Side-chain recognition in a minibinder for a COQ10 START domain protein

The target, a coenzyme Q-binding COQ10 START domain-containing protein from unclassified Gemmatimonadota: MSATPGIAGRDEYRAMYMVDEIEMKAPLELCFRAGADVERWPEILPHYRWVRFHRKNDFGEGRVEMAARRNFGPLAYPVWWVSEMETDEERPAVLYRHVAGVTTEMDVEWSFEELGSGSTGVRIIHAWRDGPGWPLPRQLTRAISSAVIGPVFIHHVAGRTLRGIRDHVENPSTVNKR

The starting binder, 78 residues long: NKELLKLVKMLEKYIDDNVSDDDEYSRFYKDFAKRVLAAIREVAEDGDFDDDEFDLIDDFLDSFIGGPDDFFNMMFRR

Backbone model:
Amino acid sequence: MSATPGIAGRDEYRAMYMVDEIEMKAPLELCFRAGADVERWPEILPHYRWVRFHRKNDFGEGRVEMAARRNFGPLAYPVWWVSEMETDEERPAVLYRHVAGVTTEMDVEWSFEELGSGSTGVRIIHAWRDGPGWPLPRQLTRAISSAVIGPVFIHHVAGRTLRGIRDHVENPSTVNKR
Amino acid sequence: NKELLKLVKMLEKYIDDNVSDDDEYSRFYKDFAKRVLAAIREVAEDGDFDDDEFDLIDDFLDSFIGGPDDFFNMMFRR
Repeated sequence: MSATPGIAGRDEYRAMYMVDEIEMKAPLELCFRAGADVERWPEILPHYRWVRFHRKNDFGEGRVEMAARRNFGPLAYPVWWVSEMETDEERPAVLYRHVAGVTTEMDVEWSFEELGSGSTGVRIIHAWRDGPGWPLPRQLTRAISSAVIGPVFIHHVAGRTLRGIRDHVENPSTVNKR
Repeated sequence: NKELLKLVKMLEKYIDDNVSDDDEYSRFYKDFAKRVLAAIREVAEDGDFDDDEFDLIDDFLDSFIGGPDDFFNMMFRR
């Protein structure tokens, strides 16, 4: 397991180091389960079109293909990636390394922290060393990543995902579901 | 890198002159394209690119002339 404890050392991620956070008024275990049970995301997150594991172990870890959309009013631009996904029940955290799509080699970490009074802080970090593998000099792909891809696509999709999970876990009816 | 900066300025003007603000797709493309051009300008002001690198950048910049569909296909080739 080469990416064991998650994302460390901000200095090496010159293309992007983006943090998205939300408070969810729900117990940590419920938030962690919603964040880790990604096969349910198309049912609870309107911007996800499908989630398919190519390979999945008994702990829910493996290679997962995800397809979503980035909405611009009535327009929906399709986005797609494949990642190696791991879960850490002890921290807790959900960890990804992207292995296919425009965002190949991006590292992603979801972390969960109790905030008291039945609330959980949920954080996503997207970290990327060089940006997309386009036929451009690396200083350009890094600049385009931090100035454009991050704010326009990554932040938007991550924010919608966090808000959608928050709305799901804060709904009283979800407390009684498996 | 004076040539690259001239190309970027030309394309910024081209985008301003030829892309409307009338619908959300055109507004998104205009904003996204101008952000990409601004990022390229900042790197070009501080760095040197050899002839091979310049050719790659020039090819990338050609996608801006083809309009939104060509631009997004170049950047997000599937």

The target site is largely nonpolar. It comprises a helical stretch from Q139 to F153, strand residues F72, L75 and Y77, and loop residues including W134 to P137. The binder meets it mainly through helices 2, 3 and 4. All structures and outcomes here come from prediction, not experiment. Each variant is compared with the reference, the best design at that point, and all substitutions are in the binder.

The first variant combines Y25->M and F28->M in helix 2. Of the two designs, the reference is predicted to bind better. M25 retains the tyrosine's contact with target L75, but M28 reaches only target F72, where F28 also met F153. Binder F32 trades target V148 for F72. Flexible methionines may fill this patch less well than rings, though neither substitution is isolated.

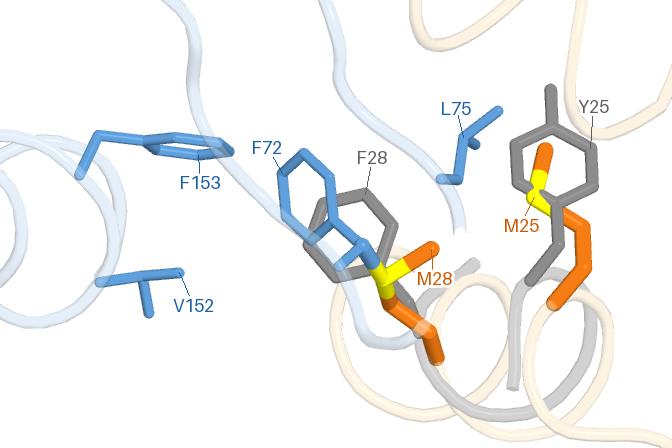
Y25->M and F28->M beside target F72, L75, V152 and F153, with old side chains gray, new ones orange and target residues blue. Each close-up shows one of several predicted models, with close polar atoms joined by dashes; the text follows the consensus of the predictions, so the two can differ.

Together, F28->P, M75->K and F76->M are predicted to destabilize the complex greatly. The variant cannot be placed reliably on the target. In the reference, F28 meets target F72 and F153, M75 meets W134, and F76 meets Y77 and F153. Proline in a helix, a charge beside tryptophan and the loss of rings could each contribute.

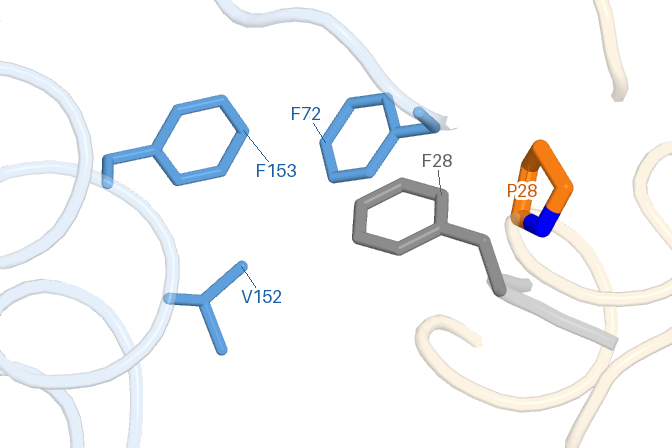
F28->P, with the variant laid onto the earlier pose, near target F72, V152 and F153.

The expected effect of A33->G on affinity is detrimental. Neither residue at this helix 2 position makes lasting contact with the target. Glycine favors helices less than alanine does, so any cost may arise within the binder.

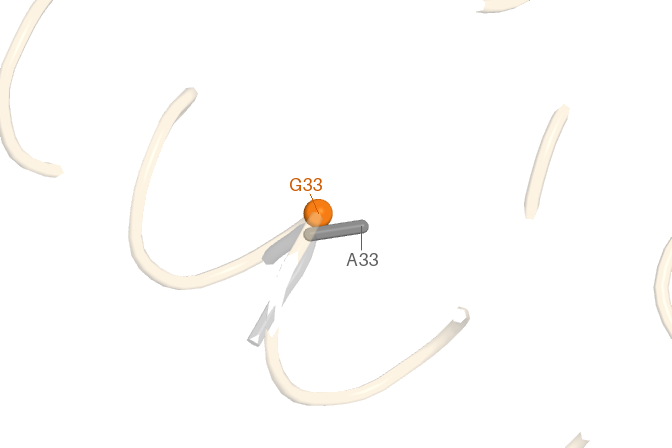
A33->G, with no target residue close enough to draw.

Incorporating L56->Q and L61->F in helix 3, with M74->F in helix 4, is predicted to boost affinity. Q56 keeps the leucine's contact with target P135 and adds L136, perhaps because its long side chain can lie along the loop. F61 stays off the interface, while F74 newly grazes target W134. Binder I40 gains target I144 as A39 loses it, and V43 moves from L140 to A143. The credit cannot be divided, and all three substitutions enter the reference.

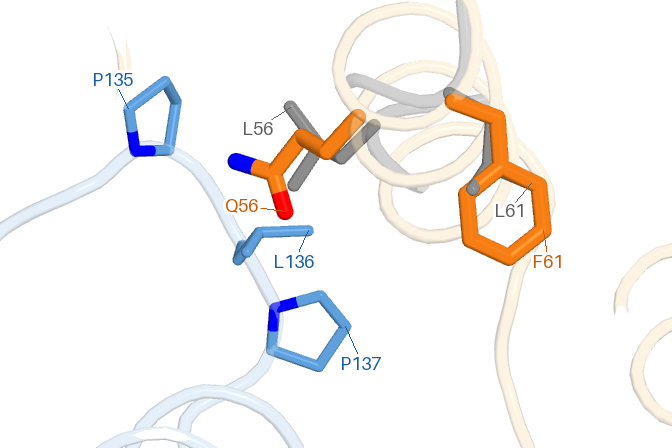
L56->Q and L61->F, with target P135, L136 and P137.

With F28->R and A39->S, the modelled complex seems far more loosely bound. The binder adopts a different pose. F28 lay against target F72 and V152, whereas R28 finds no regular partner, and position 39 shifts from target A143 to L140. Charge and polarity probably suit this nonpolar face poorly.

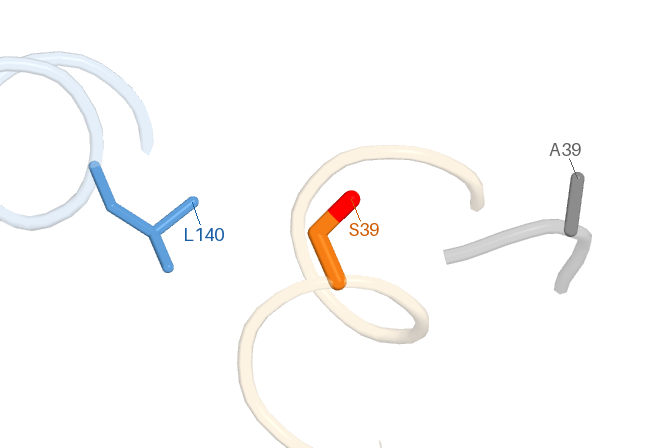
A39->S near target L140, with the old binder laid onto the new pose.

Between the reference and the G66->K variant, the better predicted binder is the variant. Position 66, in helix 3, does not engage the target in either design, but binder L4 now reaches target L140. Lysine may steady the helix better than glycine, an indirect benefit. K66 is carried forward.

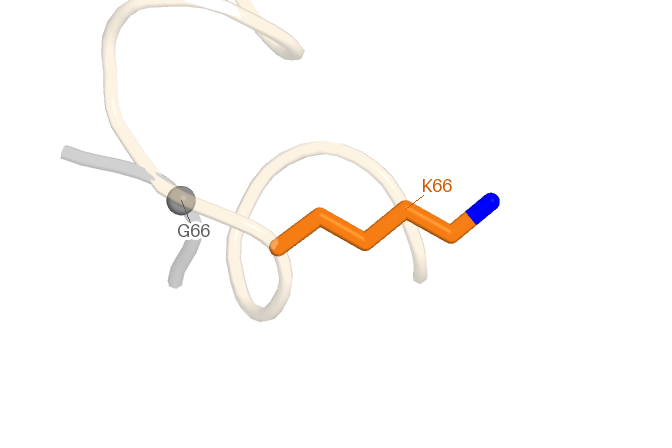
G66->K, with no target residue near enough to show.

The pair F64->M and R77->G is predicted to stabilize the complex. Position 64, in helix 3, remains off the interface, and G77 gives up the arginine's glancing contacts with target V102 and P135. The contacts do not explain the gain. This variant becomes the reference.

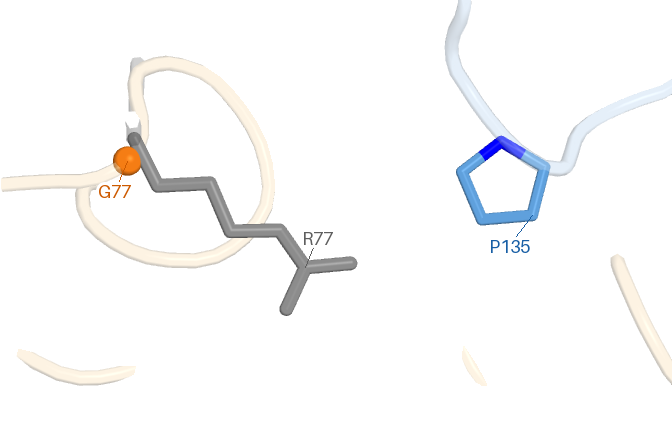
R77->G beside target P135.

From L7->K and G47->A, no effect on affinity is expected. Position 7, in helix 1, has no settled target partner, and loop residue 47 only brushes target Q139, with or without a methyl group. The reference stands.

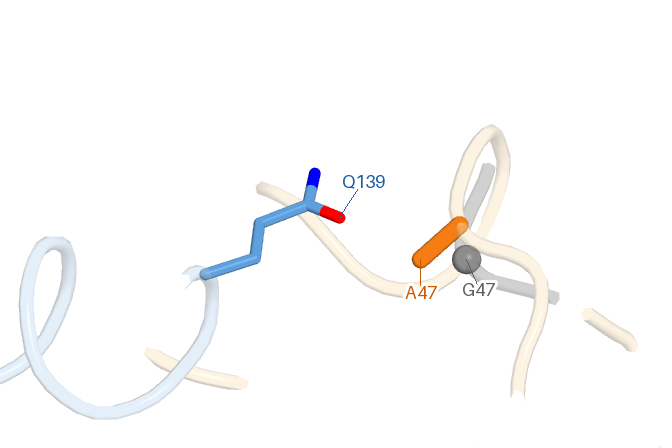
G47->A beside target Q139.

Incorporating L7->K with A33->G should not appreciably alter predicted affinity. Neither position holds a target contact before or after. The earlier cost of G33 is not apparent in this combination, and neither substitution is kept.

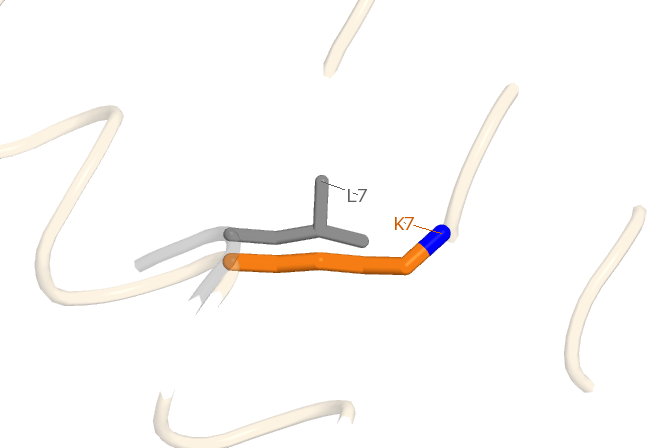
L7->K, with no target residue within drawing range.

With A33->G alone on the current reference, the modelled complex seems more loosely bound. Position 33 still lies off the interface, and binder A39 even gains contact with target A143. A less stable helix remains plausible, but would not explain why the cost disappears alongside K7.

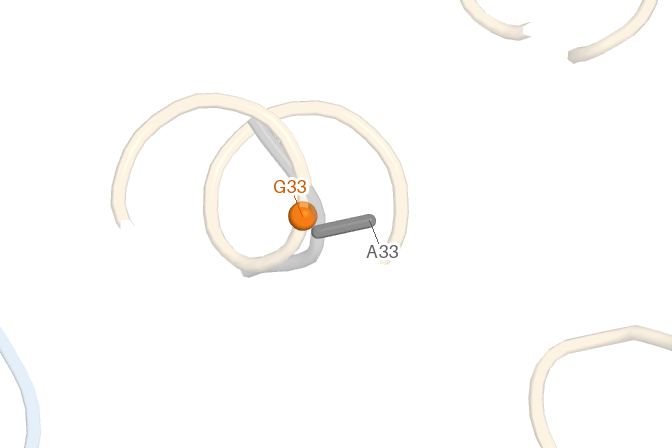
A33->G, without any target residue close enough to draw.

Of the reference and a variant carrying L4->I and F28->M, the reference is the better predicted binder. I4 loses the leucine's contact with target L140. M28 touches target F72 and L75, as F28 does in this reference, and binder F49 gains target Q139. The lost leucine contact or a poorer fit without the ring could be responsible.

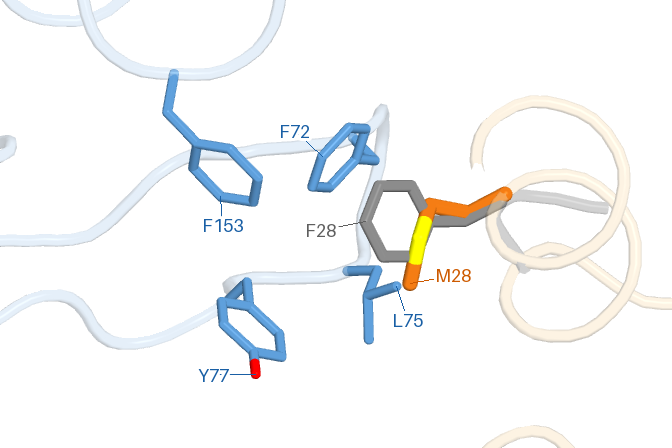
F28->M among target F72, L75, Y77 and F153.

On its own, G47->A leaves the predicted stability of the complex essentially unchanged. Both residues skim target Q139, suggesting that this edge of the site has room for a methyl group but does not reward it. G47 stays.

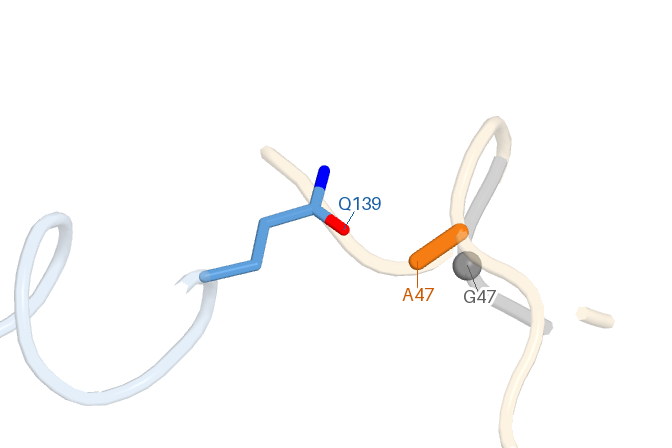
G47->A next to target Q139.

For N73->D in helix 4, the expected effect on affinity is negligible. Neither the amide nor the acid engages the target. Binder R78 gains a hydrogen bond to target Y77 without evident benefit, and N73 is retained.

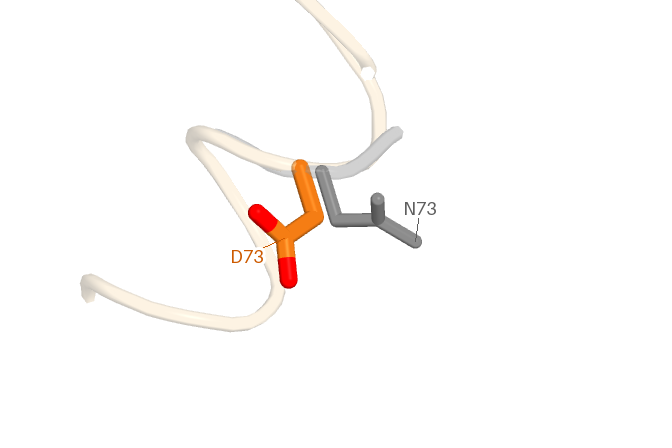
N73->D, with no target residue near enough to draw.

Combining I15->L, A33->G and G47->A is not expected to alter affinity. Position 15, in helix 1, and position 33 remain off the interface, while A47 again just reaches target Q139. G33 is tolerated here too, for reasons the contacts do not reveal. The reference is unchanged.

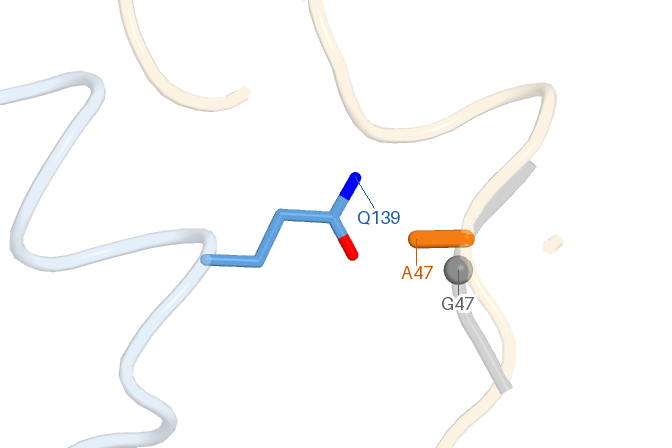
G47->A alongside target Q139.

With E24->S in helix 2, the modelled complex seems about as tightly bound. Serine touches target P74 as glutamate did, so the charge appears dispensable. Binder F28 gains target Y77, while Y25 loses L75 and F76 loses F153, changes that may offset each other. E24 remains.

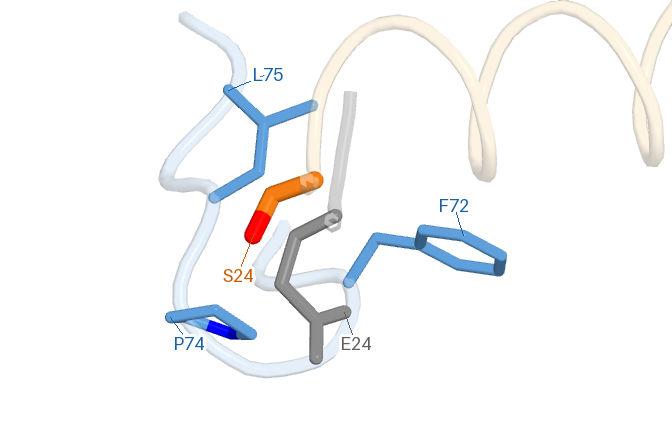
E24->S near target F72, P74 and L75.

Against a variant with L4->M, F32->S and R78->K, the reference is by far the better predicted binder. No dependable bound arrangement emerges for the variant. In the reference, L4 meets target L140, F32 spans V148, V152 and F153, and R78 has no regular partner. A small polar serine cannot cover the surface that F32 does, making it the likeliest cause, although it is not tested alone.

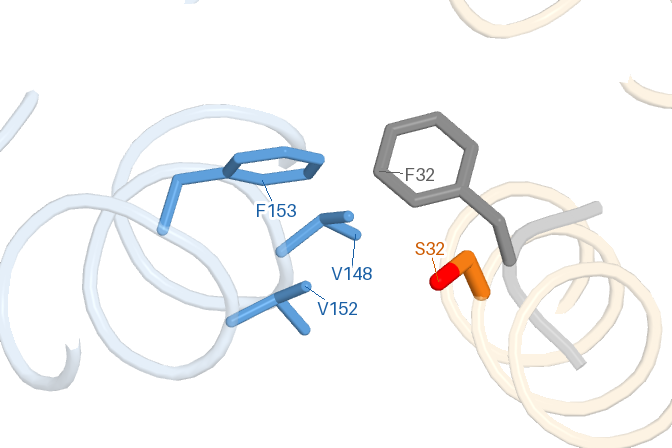
F32->S facing target V148, V152 and F153.

The best design overall carries L56->Q, L61->F, F64->M, G66->K, M74->F and R77->G. It is predicted to bind far better than the starting binder, with a confidently modelled interface.

Its sequence: NKELLKLVKMLEKYIDDNVSDDDEYSRFYKDFAKRVLAAIREVAEDGDFDDDEFDQIDDFFDSMIKGPDDFFNFMFGR

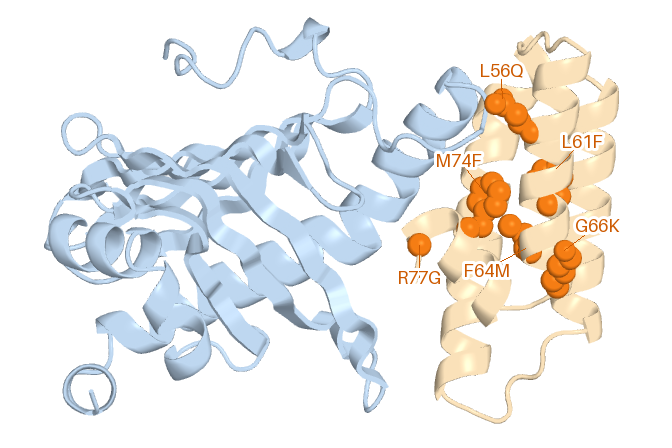
The final complex, with the target pale blue, the binder pale orange and side chains that differ from the start as orange spheres.

For this target, the predictions favor a broad hydrophobic face with aromatic rings on helix 2. Binder F28 lies against target F72 and L75, Y25 against L75, and F32 across V148, V152 and F153. Every variant replacing F28 or F32 fares worse, though always with other substitutions present. Along the target helix, binder R35 meets V148 and V152, and aliphatic L4, V36, I40 and V43 cover the stretch from Q139 to V148.

The target's W134 to P137 loop and adjoining helix take nonpolar F49, I57 and F60 from the binder, with room for the long polar side chains of E53 and Q56. In helix 4, F74 rests on target P135, M75 lies against W134 and forms a backbone hydrogen bond with it, and F76 meets Y77, V102 and F153. Many of these positions are never varied, so their roles rest on modelled contacts alone.

Away from the interface, the predictions favor lysine over glycine at binder position 66 and, less consistently, alanine over glycine at 33. They are indifferent to the substitutions tried at 24, 47 and 73. They argue most strongly against combinations that put proline, charge or a small polar group in place of the helix 2 phenylalanines.